# Design review: a nanobody against Arabidopsis HUA2

The nanobody covers a largely helical surface, with adjoining loops, on ENHANCER OF AG-4 protein 2 (HUA2) from Arabidopsis thaliana. The patch is rich in arginine and lysine, mixed with a few acidic and nonpolar side chains. All structures and binding effects described here come from computation, and none from measurement.

Target sequence: EAAISRDAFEGMLETLSRTRESIGRATRLAIDCAKYGLASEVVELLIRKLESESHFHRKVDLFFLVDSITQHSHSQKGIAGASYVPTVQAALPRLLGAAAPPGTGASDNRRKCLKVLKLWLERKVFPESLLRRYIDDIRASG

Starting nanobody: EVQLVESGGGLVQPGGSLRLSCAASGFTFSSYEMSWVRQAPGKGLEWIGTIYSGGQDDYNPSLKSLVTISRDNSKNTLYLQMNSLRAEDTATYYCAAGATNYEELIESGQDYWGQGTTVTVSS

Modelled complex:
Amino acid sequence: EAAISRDAFEGMLETLSRTRESIGRATRLAIDCAKYGLASEVVELLIRKLESESHFHRKVDLFFLVDSITQHSHSQKGIAGASYVPTVQAALPRLLGAAAPPGTGASDNRRKCLKVLKLWLERKVFPESLLRRYIDDIRASG
Amino acid sequence: EVQLVESGGGLVQPGGSLRLSCAASGFTFSSYEMSWVRQAPGKGLEWIGTIYSGGQDDYNPSLKSLVTISRDNSKNTLYLQMNSLRAEDTATYYCAAGATNYEELIESGQDYWGQGTTVTVSS
């Protein structure tokens, strides 16, 4: 049950791609994990995968998955919304730091993460002042 | 211009069946994933299922036994078969089309959506 859902999610991360299908499947597994109280474990796994990932394009794939989980949880409400939205909010410094680091190698990453942050701002996923601060920080680092 | 037009809605008695259609134009139908989504009066959107460009399908687990999604690429048409309908299935039913690349969703901000067709299940 819980271990099966977590193991399925972790396995899906190994083959994650930038397709709607791949990200969608991983998202549904993550939502299922929240039913078992595992949202913090899922987010910590995503942080650790992002921090240990050496390939910039893979970091984008992982951050797009964070976006998918966040937006689906936000729109769905319930257990998923109550757990993923605040958990991701608290983790944003680590998530963005890993996904959109400063430096010339990650300019594409920063641009793509900015597009996600602007979408979250439009959709009121997180407090406006918080999102504007992160947007400004990423713009300043590039 | 992308257009998605749903049809087949109407009044149906409890226990009945209904097949909805979505006629698509303005894009390469076979290259897009296609979804059905519904919205009951006063409620949010509820995903029904998606049939991917590669032919795989995926369903909302709570609806899986009640619905079947299919596509006919030669007619650019998406279908939703619904059986054993109940009053709680009363909703506006939308089809949606999305590019396969997640980045394209972020760039565009939205999938393409039809205007919906209304199904009323009432005795």

Numbering is sequential along each chain and follows no antibody scheme. Each mutant is made from, and compared with, the baseline, meaning the best design so far.

## Position 105 in CDR3 and position 33 in CDR1

Modeling suggests that, with L105Q in CDR3, the binder roughly retains its affinity for the target. A polar amide takes the place of a nonpolar branch, but neither version docks in a dependable way, so there are no contacts to compare. The starting design remains the baseline.

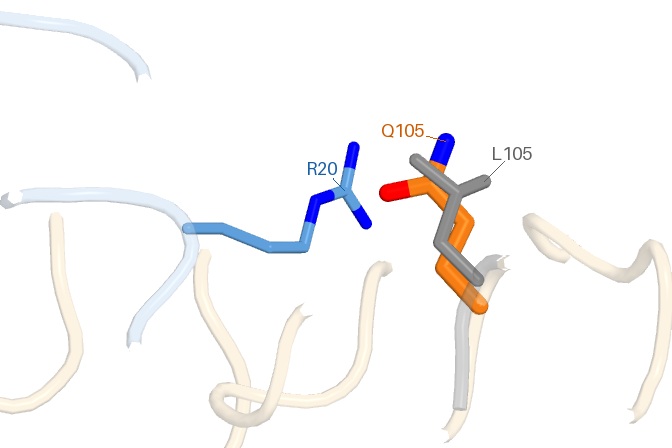
L105Q is shown with target R20, the old side chain in gray, the new one in orange and the target residue in blue. These views use one predicted model apiece and draw its polar contacts as dashes; the discussion ignores those that don't recur across predictions.

As a variant of the baseline, L105D is predicted to be a weaker binder. Aspartate is short, charged and costly to bury, but this mutant also lacks a reliable pose, so contacts cannot explain the loss. L105 stays.

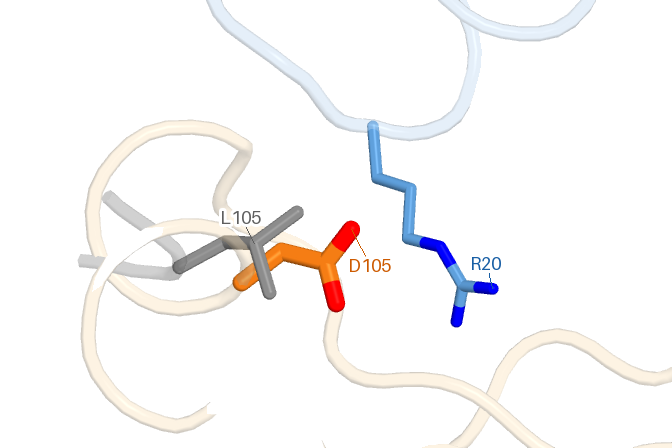
L105D is shown with target R20.

E33D with L105F on the binder: predicted binding is up against the baseline. The complex now has a defined pose, in which binder F105 lies against target R20 and binder D33 grazes target R20 and E21. An aromatic ring is a good partner for the flat, charged end of arginine, and aspartate keeps the CDR1 charge on a shorter side chain. Either could help, and their effects are not separated. Both are carried forward.

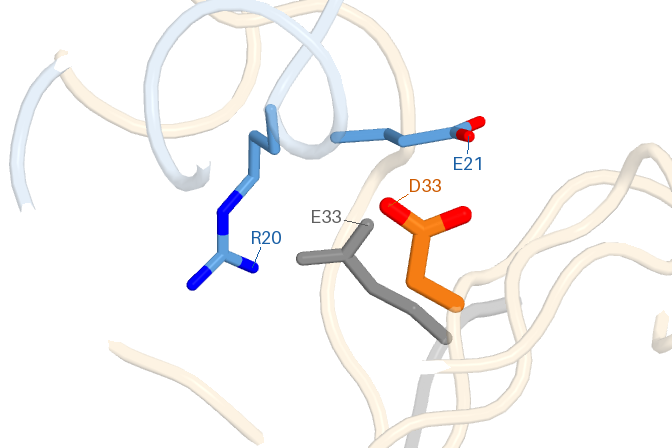
E33D is shown with target R20 and E21.

## Positions 107 and 111 in CDR3

With E107D, the modeled binder keeps about the same affinity. Both acids rest against target K115 and form a salt bridge with it, which suggests that either length serves. Nearby, binder I106 trades target L119 for K115, which binder E103 now also leans on, and binder Q56 gains a hydrogen bond to target R25. The baseline keeps E107.

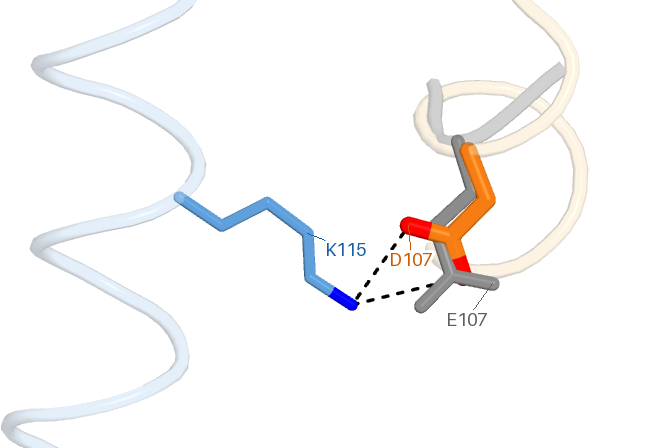
E107D is shown with target K115.

The D111R mutant is predicted to be a far stronger binder than the baseline. Binder D111 forms a salt bridge with target R20, whereas R111 makes no lasting contact with the target. The benefit appears to be indirect: target R20 now packs against binder D33 and Y52 and forms a salt bridge with D33. D111 may compete for that arginine and hold it away from a better site. Packing of binder T100 on target T19 and of binder I106 on target L119 is lost. R111 joins the baseline.

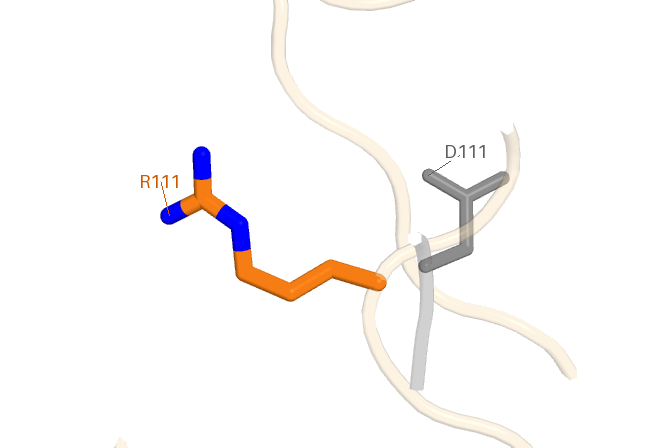
D111R is shown with the old binder laid onto the new pose and no target residue close enough to draw.

## Positions 102 and 103 and the surrounding loops

Y102Q with Q110W, both in CDR3: computed binding is sharply down against the baseline. Binder Y102 nestles among target R18, R20, I23, F64, D67 and S68, with hydrogen bonds to D67 and the backbone of S68. Q102 keeps the backbone pairing with target R18 but packs only against R18, I23 and F64. Binder W110 reaches target R20, where Q110 has no steady partner.

Other contacts shift too. Binder W47 and Y59 gain contacts with target R28, while binder Q56 and A99 lose their backbone hydrogen bonds to target E21 and R20, respectively. Loss of the tyrosine is a likely cause of the drop, although the bulky tryptophan may contribute. Neither replacement is kept.

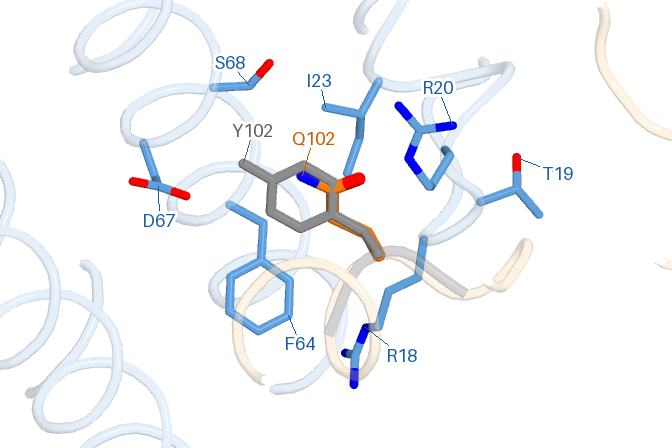
Y102Q is shown with target R18, T19, R20, I23, F64, D67 and S68.

Modeling suggests that, with D33K in CDR1 and E103Y in CDR3, the binder loses much of its affinity. In the baseline, D33 pairs with target R20, and E103 forms salt bridges with target R18, K112 and K115. The mutant has no dependable pose. It removes both acids and puts a positive charge where target R20 would sit, so either replacement could be harmful. The baseline is unchanged.

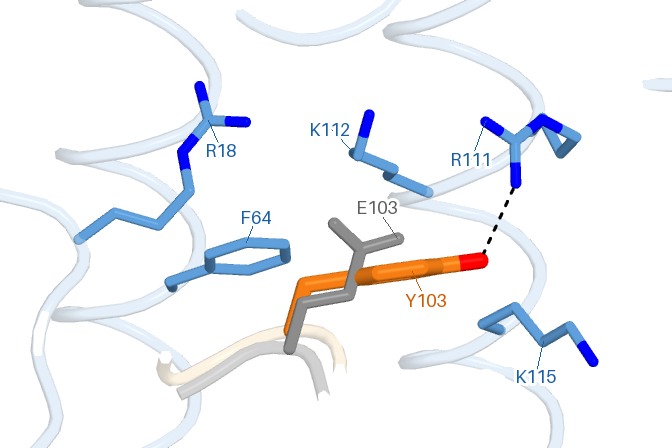
E103Y is shown with target R18, F64, R111, K112 and K115.

## CDR2 and CDR3 along target residues 18 to 28

As a variant of the baseline, T50D in CDR2 is expected to be about as effective a binder. T50 only brushes target R20, while D50 forms a salt bridge with it. That arginine already has binder D33 as a partner, so another acid may only just repay the cost of shedding its water. T50 stays.

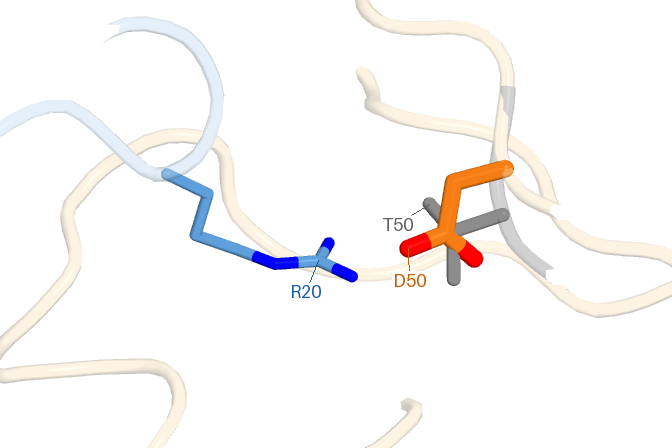
T50D is shown with target R20.

Q56G in CDR2 with Y102I in CDR3: predicted binding falls far below the baseline. Binder Q56 lies against target E21, bonds to it through the backbone and hydrogen-bonds to target R25. The mutant cannot be placed with confidence. Glycine removes the side chain and may loosen CDR2, while isoleucine lacks the ring and hydroxyl of binder Y102. The loss cannot be assigned to one position, and neither replacement is kept.

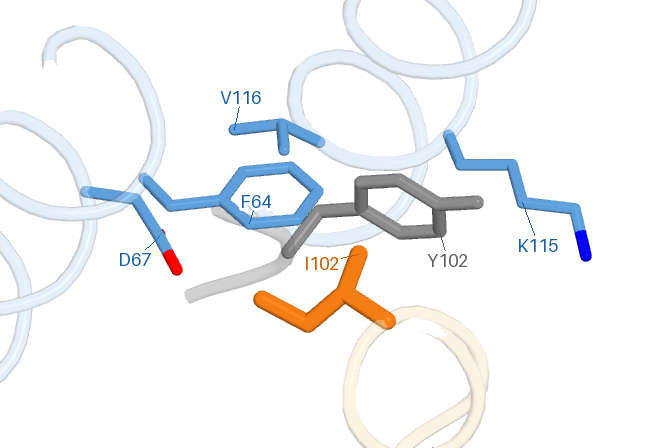
Y102I is shown with target F64, D67, K115 and V116, with the old binder laid onto the new pose.

With Q56S and D57E in CDR2, modeling suggests that the binder roughly holds its affinity. S56 keeps the packing and backbone bond with target E21, and its side chain bonds to E21 instead of R25. Binder E57 only skims target R28, losing the backbone hydrogen bond that D57 makes. Elsewhere, binder D58 settles against target R28, binder K64 approaches the like charge of target K35, and binder Y102 loses its packing with target D67. These gains and losses seem to cancel, and the baseline stands.

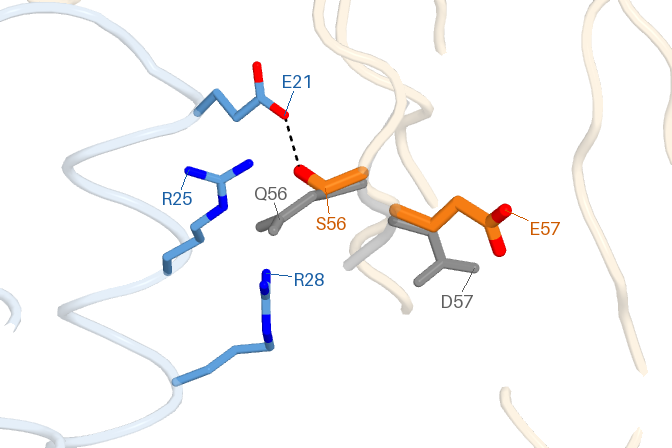
Q56S and D57E are shown with target E21, R25 and R28.

The mutant carrying Q56Y in CDR2 and Q110F in CDR3 is predicted to be a stronger binder than the baseline. Y56 preserves the contacts with target E21 and packs against target R25 in place of the glutamine's hydrogen bond. Binder F110 lightly touches target R20, and the backbone of binder Y59 gains a hydrogen bond to target R28. A broad ring lying along the long glutamate and arginine side chains is a plausible source of the gain, but F110 may share in it. Both enter the baseline.

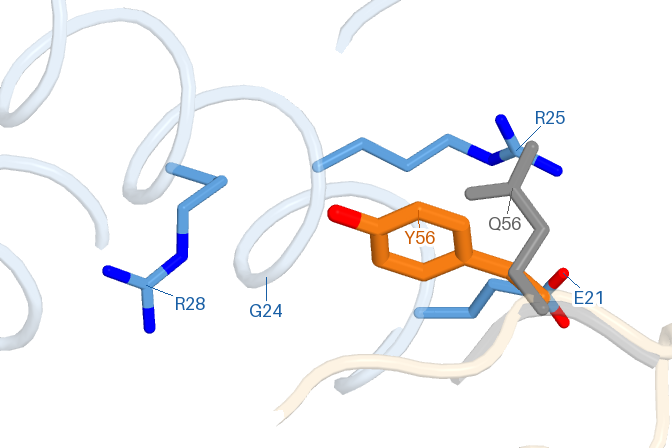
Q56Y is shown with target E21, G24, R25 and R28.

Y56E in CDR2 with N101W in CDR3: modeled binding is steeply down against the baseline. No reliable pose remains. Glutamate removes the ring that lies on target E21 and R25 and could repel E21. Binder N101 only grazes target R18 and R20, but it sits between two residues that pair with the target backbone, where tryptophan may not fit. Both explanations are tentative, and neither replacement is carried forward.

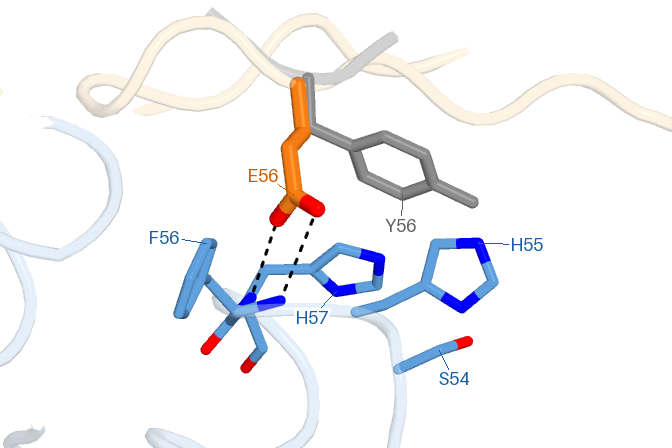
Y56E is shown with target S54, H55, F56 and H57, with the old binder laid onto the new pose.

Modeling suggests that T100Q in CDR3 leaves affinity about where it is. Both residues form a backbone-to-backbone hydrogen bond with target R20, which probably explains why the exchange matters little. Binder D33 loses its packing against target R20 at no evident cost. T100 stays.

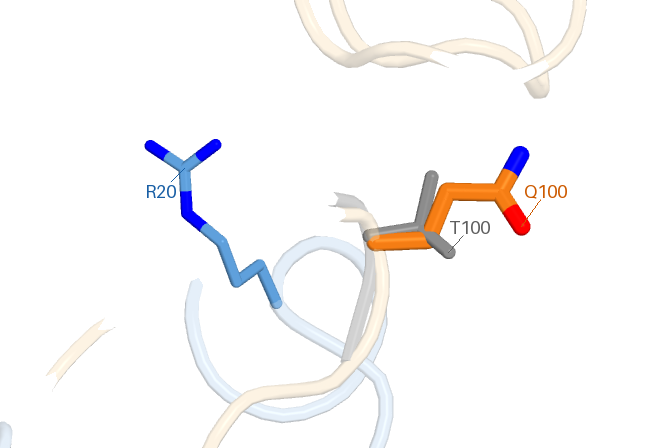
T100Q is shown with target R20.

As a variant of the baseline, Y56Q with D58Y in CDR2 is a weaker binder in the predictions. Q56 keeps the contacts with target E21 and hydrogen-bonds to target R25 and R28, but no longer packs against R25. Binder Y58 rests on target R28 in place of a salt bridge. Also lost are the backbone bond from binder Y59 to target R28 and the packing of binder Y102 and I106 on target R20 and F64, respectively. Either the missing ring at 56 or the missing charge at 58 could be responsible, and neither replacement is kept.

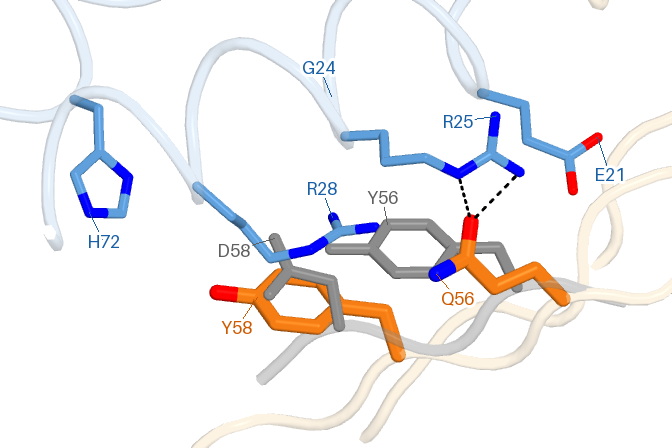
Y56Q and D58Y are shown with target E21, G24, R25, R28 and H72.

## The whole interface

The best design carries E33D, Q56Y, L105F, Q110F and D111R. It has a confidently modeled interface and is predicted to bind far better than the starting nanobody.

Final nanobody: EVQLVESGGGLVQPGGSLRLSCAASGFTFSSYDMSWVRQAPGKGLEWIGTIYSGGYDDYNPSLKSLVTISRDNSKNTLYLQMNSLRAEDTATYYCAAGATNYEEFIESGFRYWGQGTTVTVSS

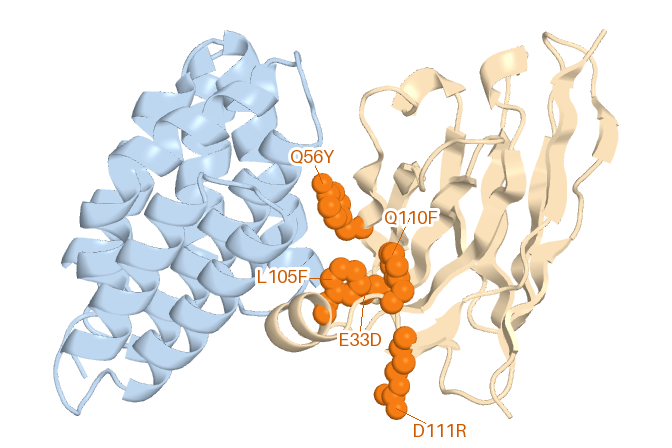
The final complex is shown with the target in pale blue, the binder in pale orange and the side chains that differ from the start as orange spheres.

The predictions favor a binder that surrounds target R20 with a short acid at 33, aromatic rings at 52 and 105, and backbone hydrogen bonds from 99 and 100. They strongly prefer arginine to aspartate at binder position 111. In CDR3 they also favor tyrosine at 102, reaching target I23, F64, D67 and S68, with nonpolar I106 beside target F64 and acids at 103 and 107 facing the target's K112 and K115 patch. In CDR2 they favor tyrosine at 56 against target E21 and R25, and an acid at 58 for target R28.

Binder positions 50, 57, 100 and 107 tolerate the replacements tried, without predicted gain. The predictions disfavor aspartate at 105, so adding acid is no general recipe for this basic surface. They also argue against losing Y102, D58 or E103, and against lysine at 33, glycine or glutamate at 56 and tryptophan at 101, although each of these cautions rests on paired replacements.